The target is a helix-turn-helix transcriptional regulator from Staphylococcus, or possibly one domain of it: MSEVIVKKEPVTLKVLRAKHNYTQAQAGAKVGVSGDVWHNWEKGKTFPNIPQLQRIEKEYDVTYNDIIFLTNNNG

The starting binder is an 86-residue miniprotein: SEEEEIAKLSKEDKKIVKAARKIVKKVMKRVAKIAEKGEVTEKDKAFKKKARAILQAIYEALKKFGDKLSELFHLMMEVNIALAAQ

Predicted starting complex, target first:
């Protein structure tokens, strides 16, 4: 039994990356950004713009509704 | 400025953007109040489910504008965060 189909529950970018066994550098490379940029997205310091989100949707087979973005803890 | 970029859009596109902005702000206000009170009623659960669908539809409508509407998209990200809060 495999979990090939993602349930309709949204996930964070960190969880999405972990499901693919990617480092932050590898995850960023899939969508044309550095690991540091990806790291900042995971921390809620910055957010993808629309073109970047479209790349995430394509490369990770998700939609906007599938992703939870976190707030900066220092908020 | 983003307001200047919006002003230069076609009448139809401007209408879409203004409607989207109004809806996003309204959703944000309601979702923030739900998260603040700490209790989620059945009405609140229905609203949060509807709000996620509304935000998806708005995102689909805004894709054609690319980077032009970064402030609005940032607000949409804030609503996404608020929807995830319990």
């Amino acid at each position: 039994m495999s979990e090939v189909i993602v349930k309709k529950e949204p996930v964070t970018l960190k969880v999405l990356r972990a499901k693919h066994n990617y480092t932050q550098a590898q995850a960023g490379a899939k969508v044309g950004v550095s690991g540091d940029v990806w790291h900042n997205w995971e921390k809620g310091k910055t957010f993808p713009n629309i073109p970047q989100l479209q790349r995430i949707e394509k490369e990770y087979d998700v939609t906007y509704n599938d992703i939870i973005f976190l707030t900066n803890n220092n908020g | 400025s983003e307001e200047e970029e919006i002003a230069k859009l076609s009448k139809e596109d401007k209408k879409i953007v203004k409607a989207a902005r109004k809806i996003v702000k309204k959703v944000m206000k309601r979702v923030a109040k739900i998260a603040e009170k700490g209790e989620v009623t059945e009405k609140d659960k229905a609203f949060k489910k509807k709000a996620r669908a509304i935000l998806q539809a708005i995102y689909e409508a805004l894709k054609k504008f690319g980077d032009k509407l970064s402030e609005l998209f940032h607000l949409m990200m804030e609503v996404n965060i608020a929807l995830a809060a319990q």

The site runs from the target's Phe47 to Thr71. Its helices present Ile50, Leu53, Glu57, Tyr64 and Asn65, and its loops add Phe47, Asn49 and the stretch from Ile67 onward. The binder meets it with helices 3 and 4 and the loop between them. All structures and outcomes here come from computation, and none has been checked by experiment. Each step alters the parent sequence, the best design so far, and is compared with it. Swaps are always in the binder.

Problem: The binder's Gln56 and Tyr59 both lie against the target's Tyr64. Gln56 also hydrogen-bonds to Asn65's backbone, while Tyr59 touches Leu53 and hydrogen-bonds to Glu57. What does Q56S+Y59N do?

Solution: Predicted affinity falls sharply, and the model cannot place the binder reliably. Two shorter side chains probably leave helix 3 poorly seated, though their effects cannot be separated.

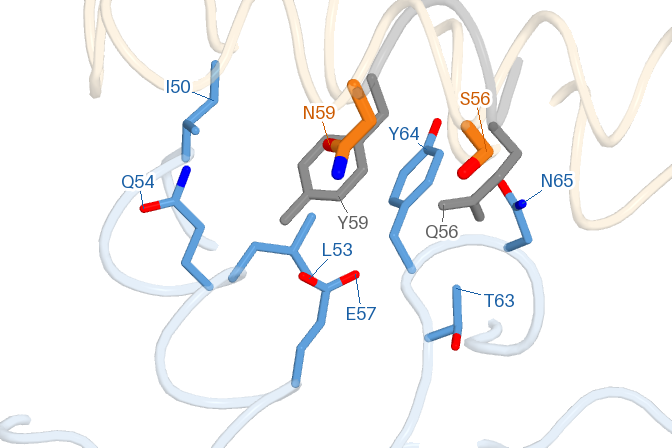
Q56S+Y59N near the target's Leu53, Glu57, Tyr64 and Asn65, with old side chains gray, new ones orange and target residues blue. Only one of the repeated predictions is pictured each time, with dashes for its possible hydrogen bonds; only those that persist from model to model count as bonds in the text.

Problem: Loop residue Asp67 hydrogen-bonds to the target's Asn49 and touches Pro51. Met77, on helix 4, nestles against the target's Phe47, Tyr64 and Phe69. How does D67E+M77F fare?

Solution: It ranks lower. Phe77 additionally reaches Pro48 and Leu53, but Glu67 loses Pro51, and the binder's Lys63 loses its salt bridge to Glu57. The added bulk may shift the whole binder.

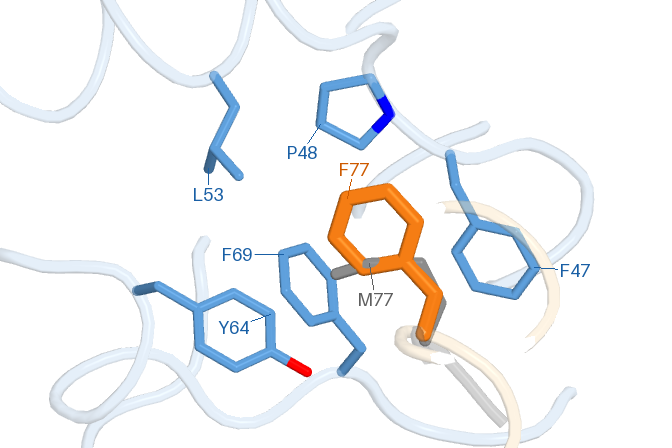
M77F beside the target's Phe47, Pro48, Leu53, Tyr64 and Phe69.

Problem: Gly66, in the binder's loop, only grazes the target's Ile50 and Pro51. What follows from G66A?

Solution: The design is far less likely to bind, by the model, and its placement is uncertain. Glycine permits backbone angles that other residues resist, and this loop may need them.

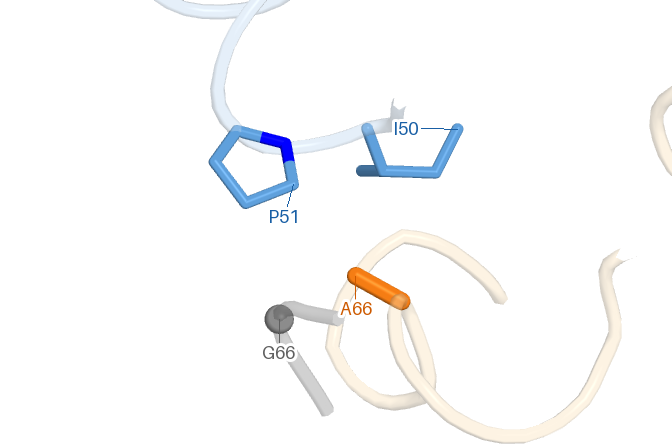
G66A next to the target's Ile50 and Pro51.

Problem: On helix 3, Arg52 touches the target's Pro10 and hydrogen-bonds with Asn65, while Leu55 leans on Tyr64. What about R52A+L55K?

Solution: Predicted affinity is lower. Lys55 keeps Tyr64 and adds a hydrogen bond to Asn65, but Ala52 retains only its backbone bond to that residue. Losing arginine's reach plausibly contributes, though lysine may share the blame.

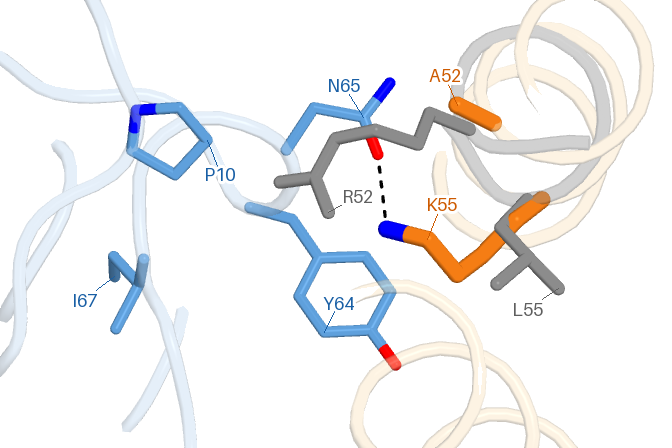
R52A+L55K near the target's Pro10, Tyr64, Asn65 and Ile67.

Problem: D67Y puts an aromatic ring where the binder's Asp67 meets Asn49 and Pro51. Which way does the prediction move?

Solution: The design ranks lower, with no dependable arrangement of the complex. Perhaps the loop accommodates a small polar group more easily than a ring.

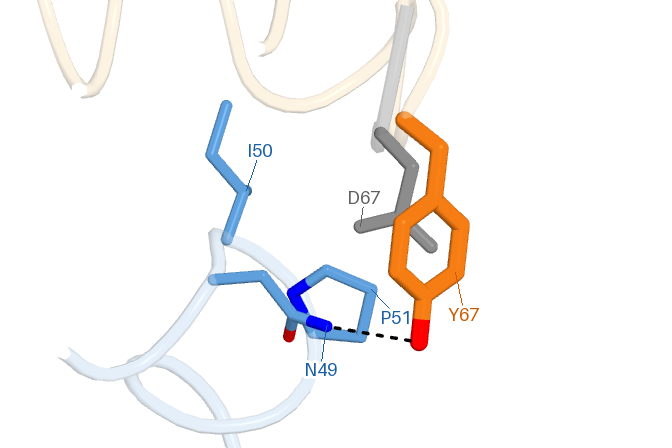
D67Y by the target's Asn49, Ile50 and Pro51.

Problem: On helix 4, Phe73 covers the target's Asn49, Ile50 and Leu53, while Val79 has no lasting target contact. What comes of F73H+V79G?

Solution: Predicted affinity falls, and the binding geometry is unresolved. Histidine is polar for this greasy patch, and glycine tends to loosen helices, so either could be responsible.

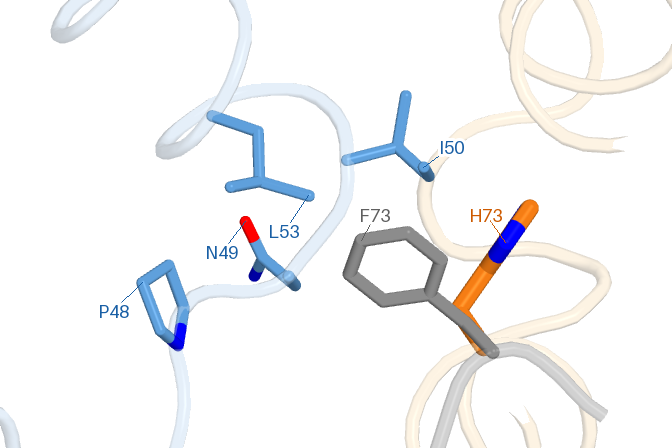
F73H facing the target's Asn49, Ile50 and Leu53.

Problem: G66M gives the loop glycine, at the fringe of the target's Ile50 and Pro51, a long, flexible side chain. What happens?

Solution: This ranks lower, again without a trustworthy pose. Since the smaller alanine costs even more, backbone freedom seems a better explanation than size alone.

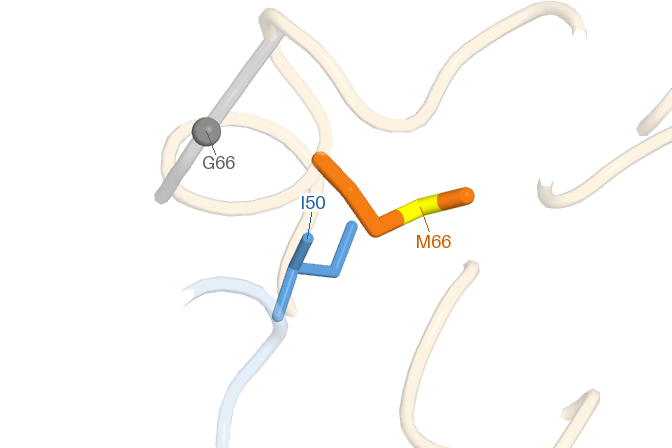
G66M near the target's Ile50, with the variant overlaid on the earlier design's pose.

Problem: D67F+M77D changes both the aspartate beside the target's Asn49 and the methionine among its Phe47, Tyr64 and Phe69. What is the result?

Solution: Predicted affinity is much lower, and no convincing complex emerges. Burying a charge among aromatic rings is probably costly, and a ring at position 67 is already suspect.

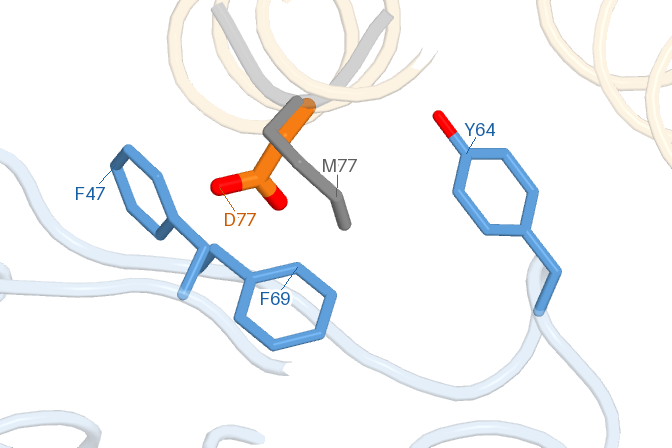
M77D amid the target's Phe47, Tyr64 and Phe69, with the variant superimposed on the earlier design's pose.

Problem: Asn80, on helix 4, hydrogen-bonds to the backbone of the target's Ile67 and Phe69. How does N80E compare?

Solution: Predicted affinity rises, and this becomes the parent sequence. Glu80 instead lies along Tyr64 and hydrogen-bonds to it, while the binder's Leu55 and Met76 lose their contacts with that tyrosine. A longer, charged acceptor may suit Tyr64 well enough to repay the losses.

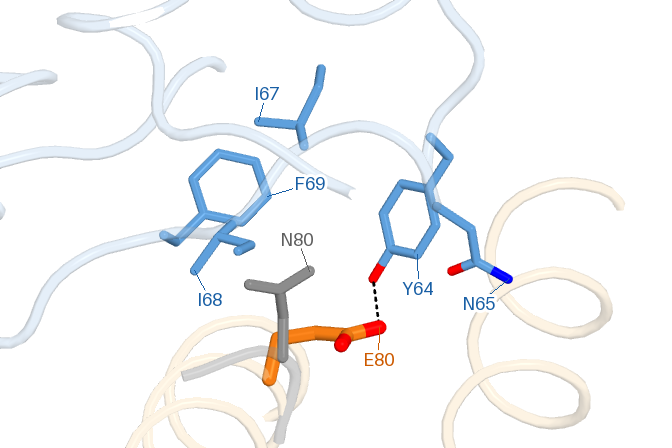
N80E near the target's Tyr64, Ile67 and Phe69.

Problem: The binder's Arg52 hydrogen-bonds with Asn65, and its Tyr59 now spans the target's Ile50, Leu53, Glu57 and Tyr64. Where does R52F+Y59N land?

Solution: It ranks far lower, and the model is unsure where it sits. Phenylalanine's side chain cannot hydrogen-bond, and asparagine cannot cover tyrosine's footprint. Both may matter.

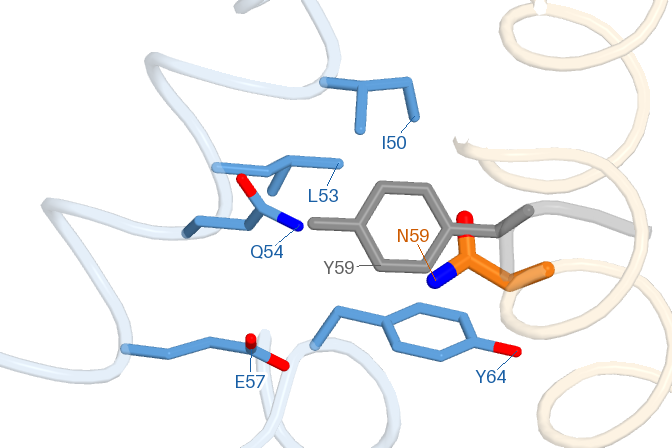
Y59N beside the target's Ile50, Leu53, Glu57 and Tyr64.

Problem: Ile81, on helix 4, rests against the target's Phe47, Phe69, Leu70 and Thr71. What does trimming it with I81V do?

Solution: The design is more likely to bind, by the model, and the swap is kept. Val81 has the same partners, while the binder's Phe73 gains Tyr64 and Arg52 settles against Asn65. The smaller side chain may let the helices sit more snugly.

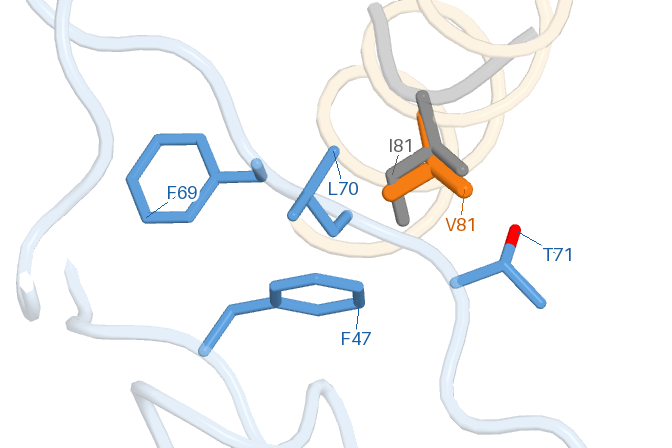
I81V against the target's Phe47, Phe69, Leu70 and Thr71.

Problem: Leu62, on helix 3, just brushes the target's Ile50. What is the effect of L62E?

Solution: Predicted affinity is lower. Glu62 makes fuller contact with Ile50, but the binder's Phe73 loses Tyr64. A carboxylate is presumably a poor neighbour for isoleucine.

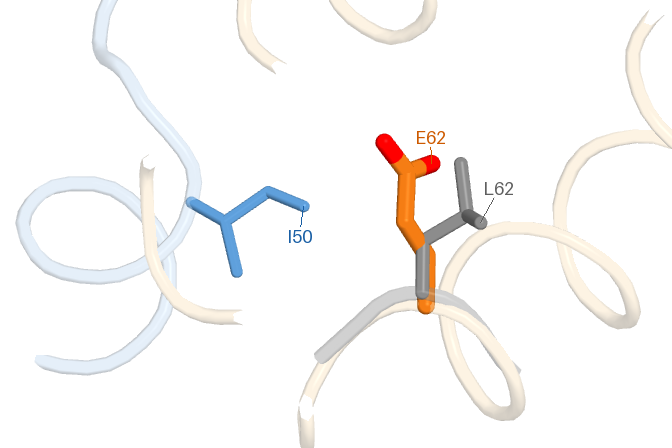
L62E next to the target's Ile50.

Problem: The binder's Gln56 touches Tyr64 and hydrogen-bonds to Asn65, and Ala84, late in helix 4, meets the target's Ile68. How does Q56H+A84Y do?

Solution: Predicted affinity falls steeply. Yet His56 keeps glutamine's contacts, and Tyr84 adds Leu70. The binder's Arg52 loses some of its hold on Asn65 and Phe73 leaves Tyr64, but these changes hardly explain so large a drop.

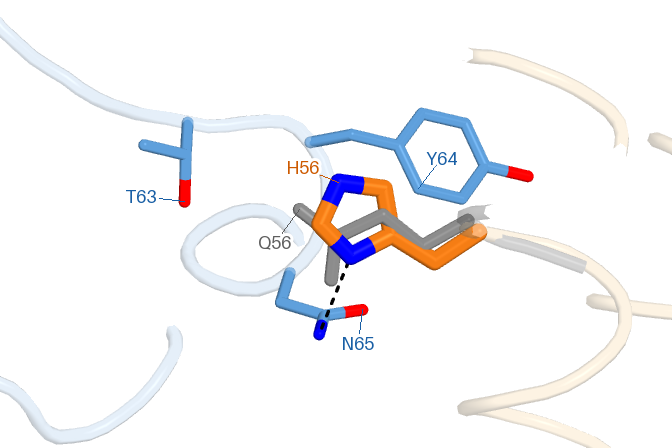
Q56H near the target's Thr63, Tyr64 and Asn65.

Problem: Y59V+V81I shrinks the tyrosine spanning the target's Ile50, Leu53, Glu57 and Tyr64, and restores isoleucine beside Phe47 and Phe69. What happens?

Solution: It ranks much lower, with no reliable docking. Ile81 is compatible with a well-defined complex in earlier designs, so suspicion falls mainly on the lost tyrosine.

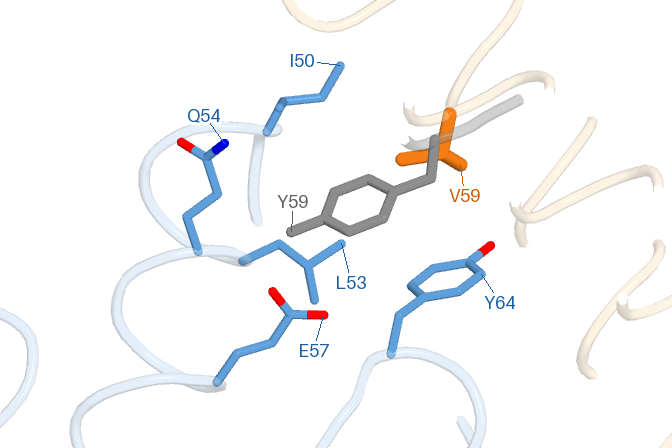
Y59V facing the target's Ile50, Leu53, Glu57 and Tyr64.

Problem: Y59F+D67I removes the hydroxyl available to the target's Glu57 and replaces the loop aspartate, which now touches only Pro51. What does the model say?

Solution: Binding becomes far less likely by its estimate, and the pose is doubtful. The lost hydrogen bond or a branched, greasy loop residue could each explain this.

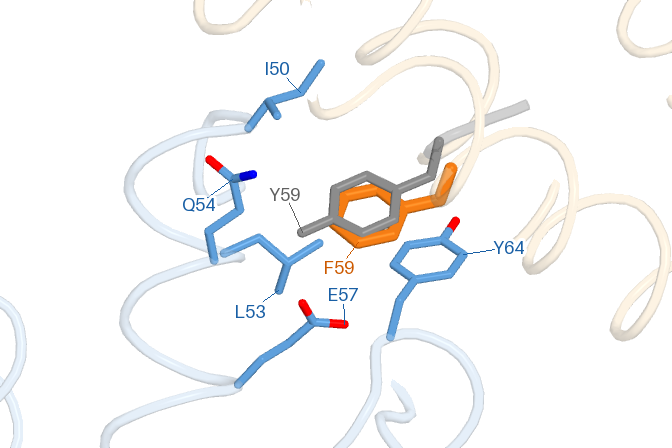
Y59F near the target's Leu53, Glu57 and Tyr64.

Problem: D67N keeps the shape of the aspartate against the target's Pro51 but removes its charge. Does that matter?

Solution: Predicted affinity is about the same, so the parent sequence stays. Asn67 touches both Asn49 and Pro51. Small size and polarity seem to count for more here than charge.

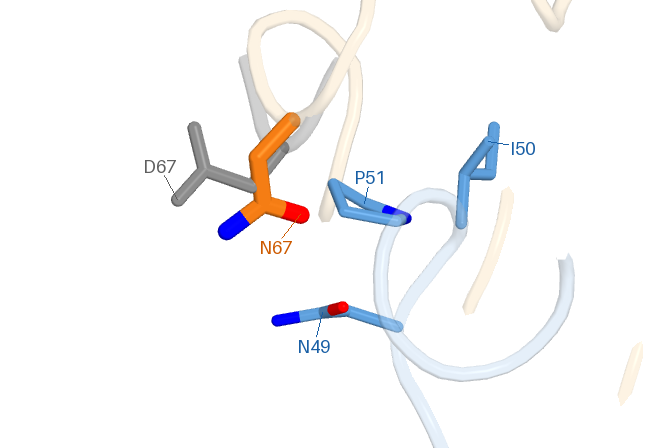
D67N by the target's Asn49, Ile50 and Pro51.

Problem: The binder's Gln56 lies against Tyr64 and Asn65, hydrogen-bonding to the latter, while Glu78 on helix 4 skims the target's Phe47. What does Q56V+E78Q bring?

Solution: It ranks higher, and both swaps carry forward. Val56 keeps both neighbours without the hydrogen bond, and Gln78 remains peripheral. The binder's Arg52 trades some Asn65 contact for a bond to Tyr64's backbone, and Met76 replaces Phe73 against Tyr64. Compact nonpolar packing may help, but neither swap is tested alone.

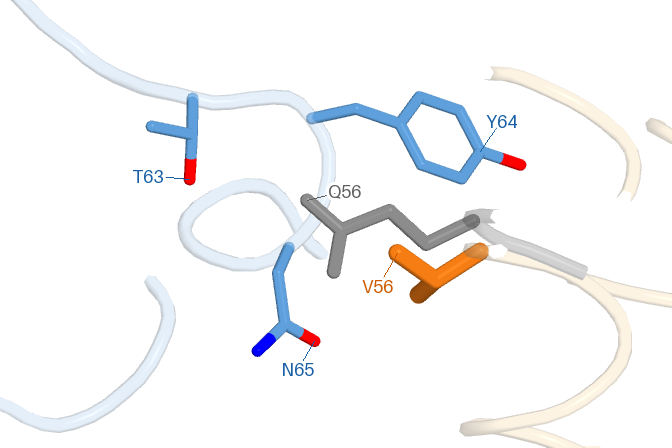
Q56V beside the target's Thr63, Tyr64 and Asn65.

Problem: Leu75, on helix 4, makes no consistent contact with the target. What does L75Y change?

Solution: Predicted affinity is essentially unchanged, and the swap is not kept. Tyr75 also stays clear of the target, which probably explains the indifference, although the binder's Met76 loses Tyr64.

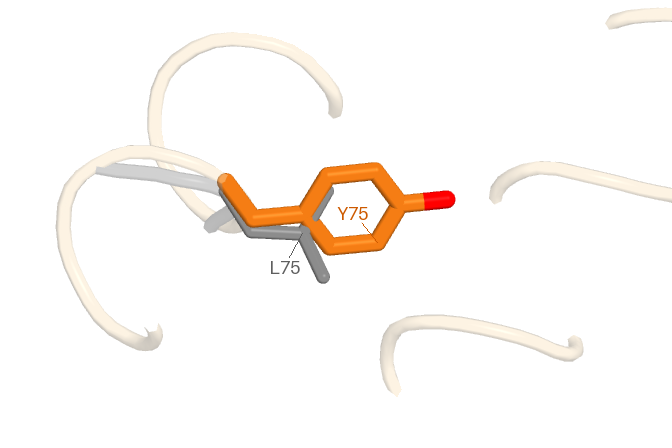
L75Y, with no target residue near enough to be drawn.

The best design carries Q56V+E78Q+N80E+I81V and ranks far higher than the start, with a confidently predicted interface: SEEEEIAKLSKEDKKIVKAARKIVKKVMKRVAKIAEKGEVTEKDKAFKKKARAILVAIYEALKKFGDKLSELFHLMMQVEVALAAQ

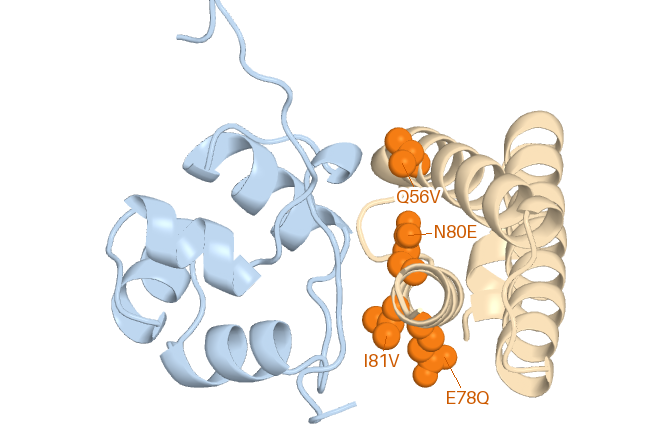
The final complex, with the target pale blue, the binder pale orange and side chains that differ from the start as orange spheres.

What does this target want? The predictions favor a binder that surrounds its Tyr64, with a compact valine at binder position 56, methionine at 76 and a hydrogen-bonding glutamate at 80. On helix 3, Arg52 bonds to the target's backbone at Tyr64, Asn65 and Ile67, while Tyr59 covers Ile50 and Leu53 and bonds to Glu57. On helix 4, nonpolar side chains fit best: Phe73 over Ile50 and Leu53, Met77 and a small Val81 against Phe47 and Phe69, and Ala84 beside Ile68. The case for positions 52, 56, 59, 73, 77 and 84 rests on contacts and paired swaps, and that for 76 on contacts alone.

In the loop, the predictions favor glycine at 66 and a small polar residue, aspartate or asparagine, at 67. They argue against side chains at 66, bulk at 67, replacing Tyr59, and negative charge at 62 or, probably, 77.